Editing a nanobody against a bacterial RidA family protein

The target is a bacterial protein of the RidA family, with this sequence: MTIKRIGAVTTGAGGQGLPFCKATVAGDFVFVSGQIGMDVNGFLVEGGIVPQTRKTIENLIEILKEADCTLADVVKANVWLDDPRDFAAFNRVYAEYFGQYPPARACVRSEIMVDAKVEIDVVAYKINKE

The starting design is a nanobody (VHH), with this sequence: QVQLVESGGGMVQPGGSLRLSCAASGFKISGFIMSWVRRAPGKGPEWVSYIFGKRGYRLYADSVKGRFTISRDNAKNTLYLQMNSLKPEDTALYYCARFLPNNPDLEYWGQGTQVTVSS

A model of the two together, with the target as the first chain:
Amino acid sequence: MTIKRIGAVTTGAGGQGLPFCKATVAGDFVFVSGQIGMDVNGFLVEGGIVPQTRKTIENLIEILKEADCTLADVVKANVWLDDPRDFAAFNRVYAEYFGQYPPARACVRSEIMVDAKVEIDVVAYKINKE
Amino acid sequence: QVQLVESGGGMVQPGGSLRLSCAASGFKISGFIMSWVRRAPGKGPEWVSYIFGKRGYRLYADSVKGRFTISRDNAKNTLYLQMNSLKPEDTALYYCARFLPNNPDLEYWGQGTQVTVSS
Repeated sequence: MTIKRIGAVTTGAGGQGLPFCKATVAGDFVFVSGQIGMDVNGFLVEGGIVPQTRKTIENLIEILKEADCTLADVVKANVWLDDPRDFAAFNRVYAEYFGQYPPARACVRSEIMVDAKVEIDVVAYKINKE
Repeated sequence: QVQLVESGGGMVQPGGSLRLSCAASGFKISGFIMSWVRRAPGKGPEWVSYIFGKRGYRLYADSVKGRFTISRDNAKNTLYLQMNSLKPEDTALYYCARFLPNNPDLEYWGQGTQVTVSS
């Protein structure tokens, strides 16, 4: 049994790799690095917590696809919110995606390492498909 | 169309000062960890300083603490490194770089600006 590493990178002119990847697959479990509401061009989406939550979850979905998982396979979500006043609006958007198959969740207030309003990581469990 | 353009390098005597600038385009620096990294001749990259978060938390390598100051101007989308009390061992190619703590796909480095400290 080996651990699959999705999305490892090297640094530019220095040639030194970063100490993280997009996701790891260990047996039936998939661990996804925390995502923020950033588009493919490196912009945090505008409009506050609602569009940032939506984009964050869509970024998680894209990484989960690389591991043949969907949101229905998610068993744990960790949520970091920069501003606790955003909780209700965050939670409403979150429920649009996770409401049908809700995972276990931790949700805490914390500043994000960049100027983002929310960060989410997930653990998925690969269900055997016949 | 991401660009990081470093400037302000040059030759300076020991004890002197330089201010490096990094003009960013194609993204907002507030959305990333911004960093200065240097590569001395024959050596690998050495992280010099980081600035991150909405409040601009700043971290420095031990070798530059008290001598170098990182700063940013989010309105001008520009990163700075004020280098004081320069030493010959500070001679290096200095790169401006953007990073995310959890997304390796969006790392990007500029071309670098040369700093040479010698008599």

All structures and binding outcomes here are computed predictions, not measured results. The starting design has no well-defined position on the target, so it offers no reliable contacts to reason from. Residues are numbered sequentially along each chain, not by an antibody scheme. Every edit is to the binder, whose variable loops are CDR1, CDR2 and CDR3, and each design is built from and compared with the current lead.

Design 1. F27I and S30F in CDR1, together with N102W in CDR3, are disfavored by the calculation. Neither this design nor its parent settles into a reliable pose, so contacts cannot explain the result, and no single edit can be blamed. The starting design remains the current lead.

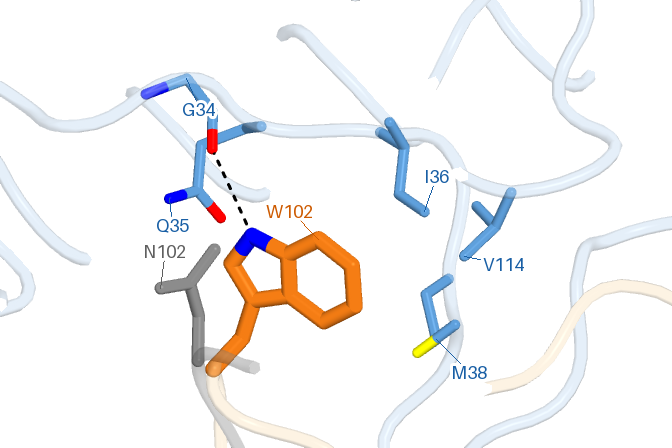
N102W near target G34, Q35, I36, M38 and V114, with the old binder laid onto the new pose, the old side chain gray, the new one orange and target residues blue. Throughout, dashed lines are the polar contacts of just the one model drawn; a bond that most other predictions lack is treated as absent in the text.

Design 2. G31S in CDR1 is expected to enhance affinity. The binder now takes a defined position, with S31 resting against target L44. Serine adds a small side chain and is less flexible than glycine, so it may both supply contact and steady the loop. This design becomes the current lead.

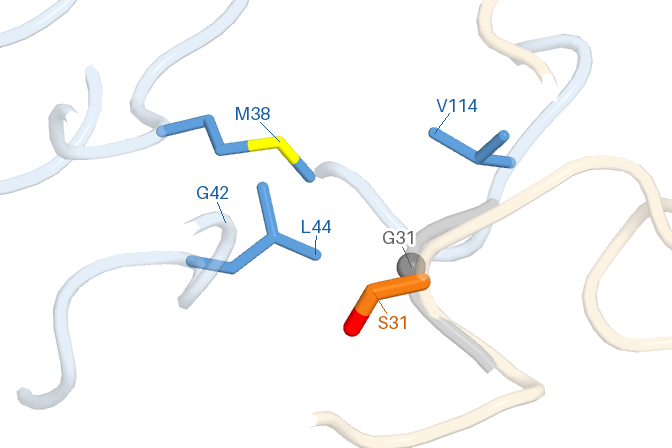
G31S with target M38, G42, L44 and V114.

Design 3. L100F in CDR3 is predicted to be strongly deleterious. L100 lies against target M38, a good hydrophobic pairing, whereas phenylalanine leaves the binder's placement uncertain. A larger, rigid ring may not fit where the branched leucine does. L100 stays.

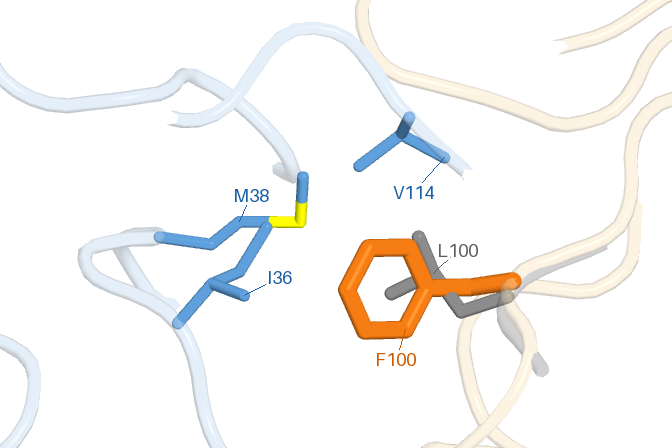
L100F with target I36, M38 and V114.

Design 4. With N103H in CDR3, the design is expected to be a much weaker binder. N103 only grazes target F20, yet histidine costs the binder its defined pose. So slight a contact explains little, although the ring may be too bulky here. The edit is dropped.

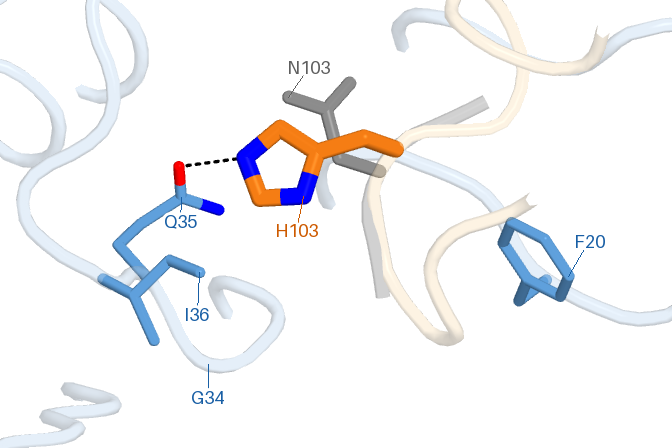
N103H beside target F20, G34, Q35 and I36.

Design 5. F99I in CDR3 is disfavored by the calculation. F99 sits against target L18, and the isoleucine variant cannot be placed reliably. Both side chains are hydrophobic, which suggests that the reach or flat face of the ring matters. F99 is kept.

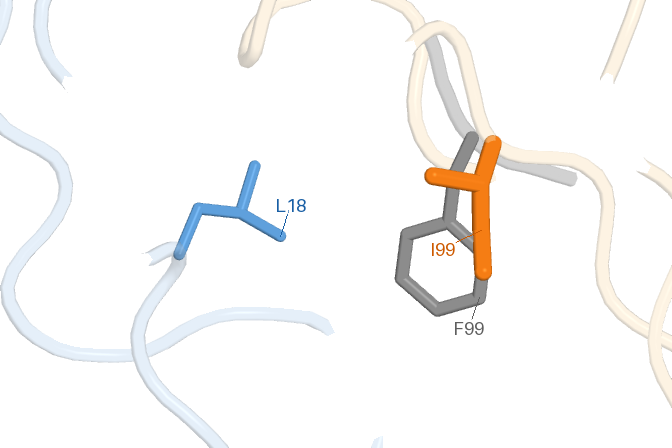
F99I beside target L18.

Design 6. P104W in CDR3 is expected to reduce affinity sharply. P104 packs against target F20, and no dependable pose survives the edit. Tryptophan removes proline's backbone constraint and adds considerable bulk, either of which could disturb the loop. The current lead is unchanged.

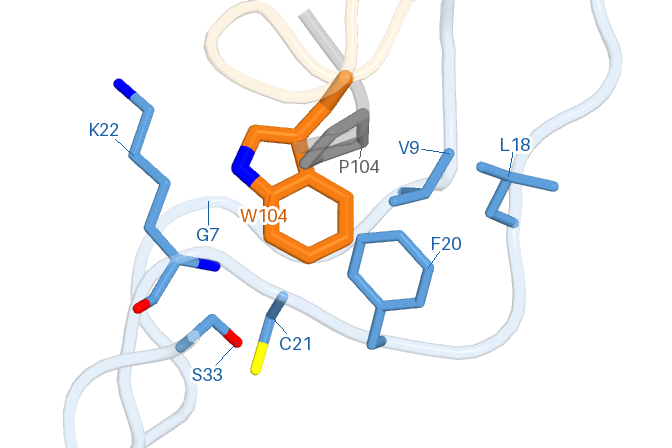
P104W with target residues including L18, F20, C21 and K22.

Design 7. F27I in CDR1, now tried alone, is strongly disfavored by the calculation. F27 makes only a glancing contact with target F43, but the pose becomes uncertain with isoleucine. That contact hardly accounts for so large an effect, and the ring may instead help support CDR1 itself. F27 stays.

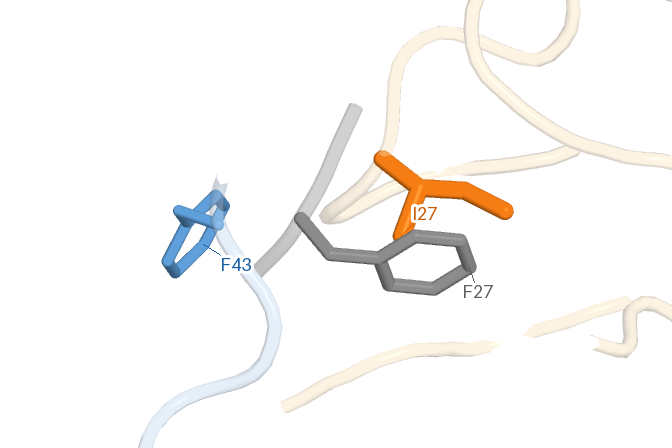
F27I beside target F43.

Design 8. The combination of F27Y in CDR1, G53M in CDR2 and L100N in CDR3 is predicted to be highly deleterious. In the current lead, F27 brushes target F43, G53 forms a backbone-to-backbone hydrogen bond with target M113, and L100 meets target M38. The edited binder has no clear placement. An added hydroxyl, new bulk at a glycine or a polar group facing methionine could each contribute, and this design cannot separate them. None is carried forward.

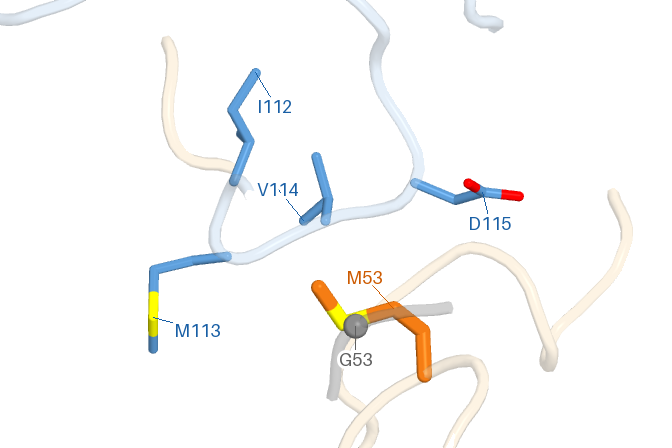
G53M with target I112, M113, V114 and D115.

Design 9. N102L in CDR3 is expected to give a far weaker binder. N102 lies against target G34 and hydrogen-bonds to target E119, while the leucine variant lacks a trustworthy pose. Leucine is similar in size, but its side chain cannot donate a hydrogen bond, so it probably suits the neighboring carboxylate poorly. The edit is discarded.

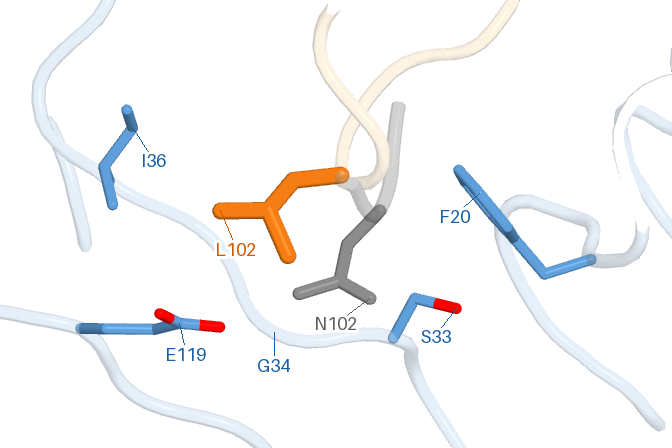
N102L with target F20, S33, G34, I36 and E119.

Design 10. S31F and F32V in CDR1, with E107V in CDR3, are expected to reduce affinity. Beforehand, S31 contacts target L44, F32 covers target M38 and G42, and E107 hydrogen-bonds to the backbone of target A13. Afterward, the pose is unresolved. Reshaped CDR1 packing and the removal of a polar side chain are both plausible causes. The current lead stands.

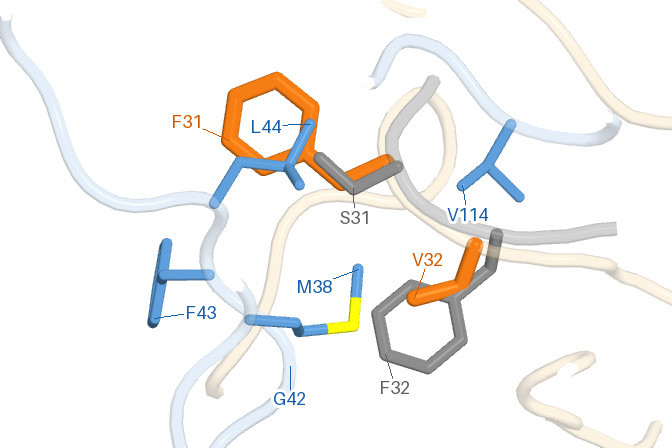
S31F and F32V with target M38, G42, F43, L44 and V114.

Design 11. E107S in CDR3 is predicted to be deleterious. Serine may be too short to replace glutamate's hydrogen bond to the backbone of target A13, although the new pose is too uncertain to confirm this. E107 is retained.

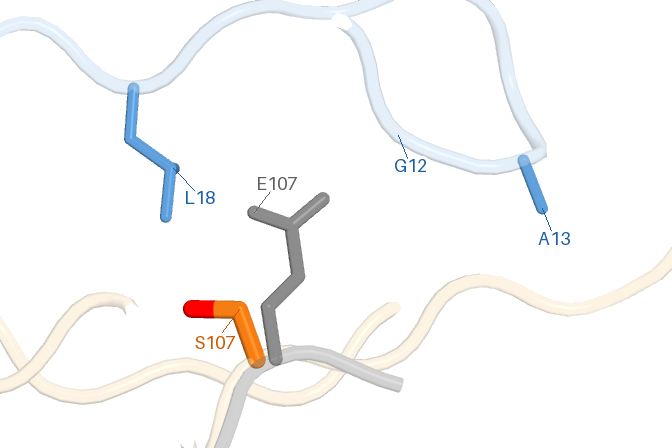
E107S near target G12, A13 and L18.

Design 12. N103V in CDR3 is favored by the calculation. Valine, like asparagine, only skims target F20, and the contact changes occur elsewhere. Binder Y57 gains packing against target E111, and binder E107 gains a hydrogen bond to the backbone of target G14. Meanwhile, binder P45 and N102 lose their packing against target G14 and G34, respectively. A compact, branched side chain may shape the loop and adjust the binder's seating in a way that histidine does not. This becomes the current lead, carrying G31S and N103V.

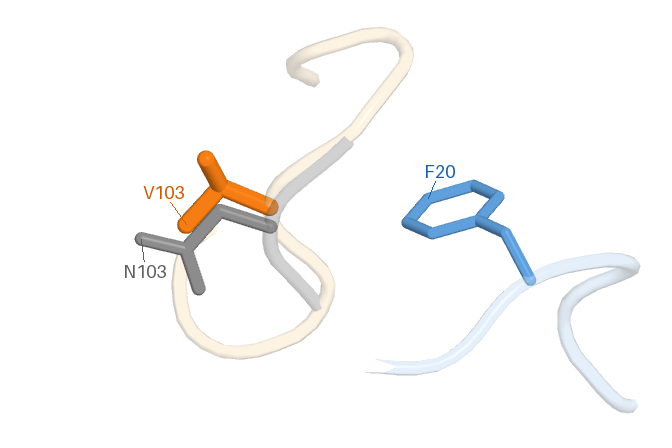
N103V beside target F20.

Design 13. On its own, G53M in CDR2 is expected to reduce affinity greatly. The backbone of G53 hydrogen-bonds to that of target M113, and methionine leaves the binder without a settled position. Glycine probably permits a close approach or a backbone conformation that methionine cannot. This edit could account for much of the result in design 8, though its companions there may also contribute. G53 stays.

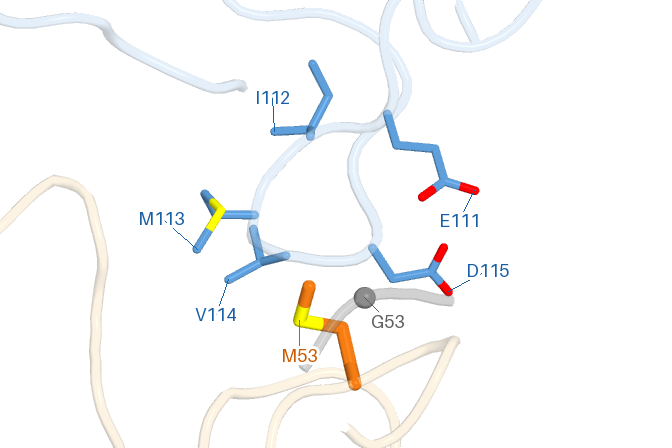
G53M with target E111, I112, M113, V114 and D115.

Design 14. D105G in CDR3 is disfavored by the calculation. D105 forms a salt bridge with target K22, whereas glycine merely brushes target L18. Binder E107 also loses its packing against target A13 and its hydrogen bond to the backbone of target G14. Giving up these interactions with little in return likely explains the cost. The current lead is unchanged.

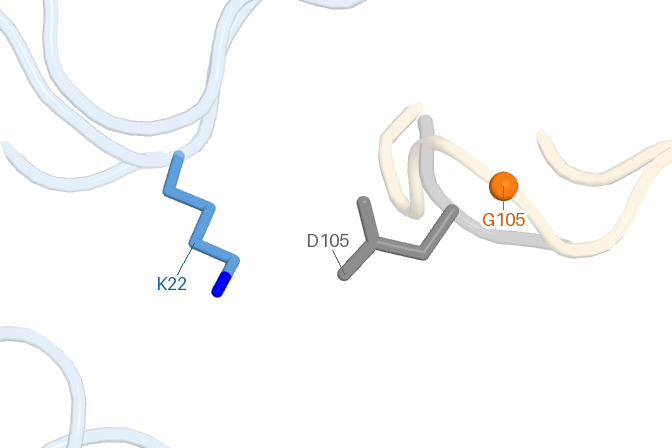
D105G beside target K22.

Design 15. With S30T in CDR1 and both D105G and L106Y in CDR3, the design is expected to be a stronger binder. T30 keeps the backbone-to-backbone hydrogen bond that S30 makes with target D115. G105 gives up the salt bridge to target K22 and has no consistent target contact. Where L106 only grazes target M38, V40 and G42, Y106 packs against M38 and G42 and hydrogen-bonds to the backbone of target D39. Elsewhere, binder N102 gains a hydrogen bond to the backbone of target G34, binder E107 trades its contacts with target A13 and G14 for packing against target L18, and binder W109 loses its packing against target G14. Tyrosine offers both a broad ring and a polar tip, making it a plausible source of the gain, especially as D105G alone is disfavored. However, neither L106Y nor S30T is isolated, and glycine may behave differently beside tyrosine. All three edits pass into the current lead.

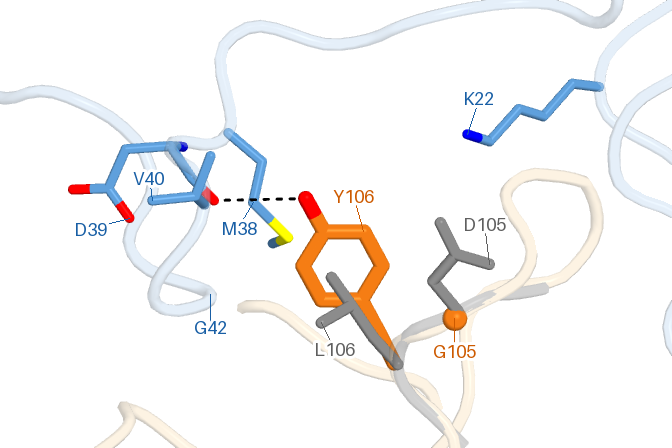
L106Y and D105G with target K22, M38, D39, V40 and G42.

Design 16. G26I in CDR1 is strongly disfavored by the calculation. G26 lightly touches target N41 and F43, and the isoleucine variant has no reliable placement. Those faint contacts say little about the cause, but a branched side chain could crowd the target or strain the start of the loop. G26 is kept.

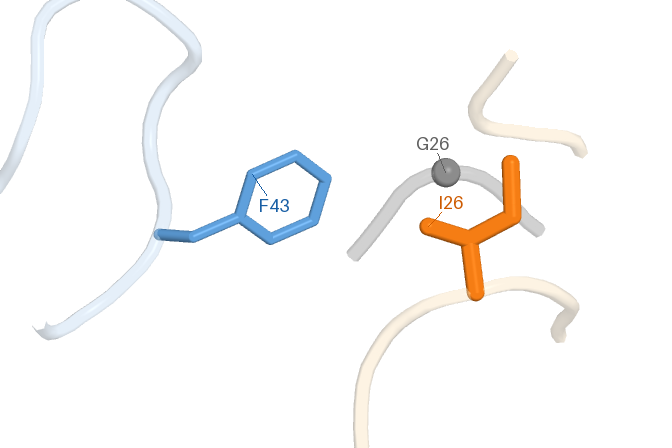
G26I beside target F43.

Design 17. N102S in CDR3 is predicted to be beneficial. Serine preserves the hydrogen bonds to target E119 and the backbone of target G34, while shedding asparagine's packing against G34. No new contact explains the gain, but the smaller side chain may satisfy the same partners with less crowding. Read alongside N102L, this suggests that the site prefers a small polar group. S102 joins the current lead.

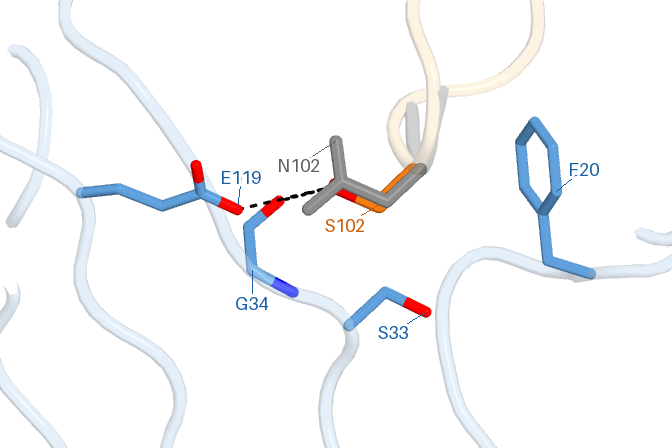
N102S with target F20, S33, G34 and E119.

Design 18. F32I in CDR1 is expected to give a much weaker binder. The F32 ring rests on target M38 and G42, and the pose becomes uncertain without it. A flat aromatic face probably covers this methionine and glycine surface better than a branched chain can. The edit is dropped.

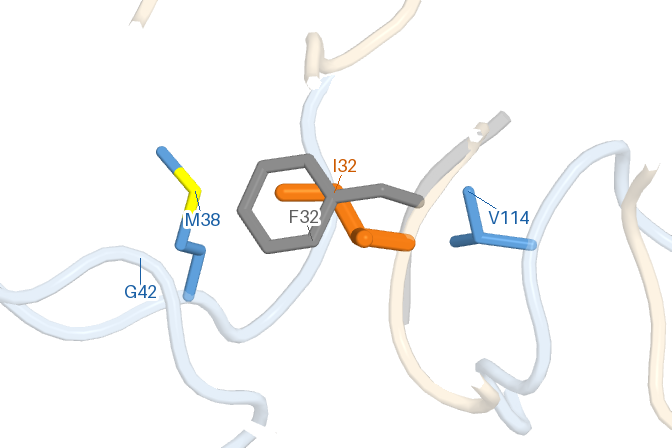
F32I with target M38, G42 and V114.

The best design overall is design 17, which carries S30T, G31S, N102S, N103V, D105G and L106Y. It is expected to be a far stronger binder than the starting design, and its interface is predicted with confidence. Its sequence is: QVQLVESGGGMVQPGGSLRLSCAASGFKITSFIMSWVRRAPGKGPEWVSYIFGKRGYRLYADSVKGRFTISRDNAKNTLYLQMNSLKPEDTALYYCARFLPSVPGYEYWGQGTQVTVSS

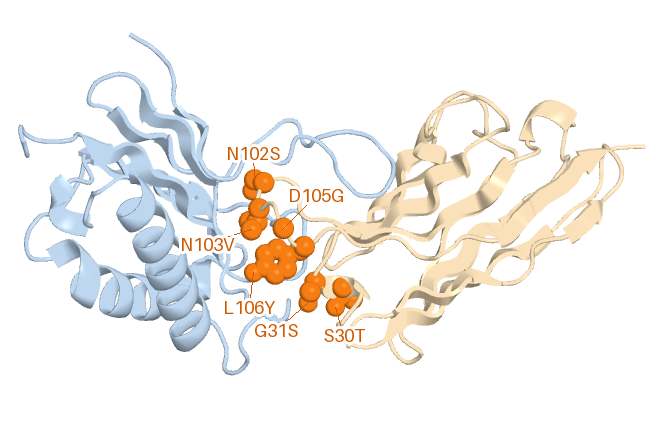
The whole final complex, with the target pale blue, the binder pale orange and the side chains that differ from the start as orange spheres.

For this target, the predictions favor closely fitted hydrophobic packing around target M38. The binder supplies it with aromatic rings at F32 and Y106, which also cover target G42, and with leucine at 100, which also reaches target I36. Binder S31 adds a small side chain against target L44. Further along CDR3, compact residues suit the surface, with V103 against target Q35 and P104 against target F20, C21 and K22.

The favored polar interactions include a small hydrogen-bonding side chain at binder position 102, facing target G34 and E119, and backbone pairing of binder T30 and G53 with target D115 and M113, respectively. In the final model, binder K54 and R55 form salt bridges with target D82 and E111, respectively, binder Y57 also engages that glutamate, and binder F52 and P101 pack against target M113. Binder framework residues R39, P45 and W109 meet the target loop at A13 and G14. No edit tests these last contacts, from K54 onward, so their individual value is unknown.

The predictions argue against adding bulk at binder G26 or G53, placing large rings at 100, 103 or 104, making 102 hydrophobic, shortening E107 to serine, or exchanging the rings of F27, F99 or F32 for isoleucine. They accept the loss of the salt bridge at binder position 105 only in the company of S30T and L106Y. Overall, they favor side chains that match the local shape and preserve hydrogen bonds over those that are simply larger or more hydrophobic.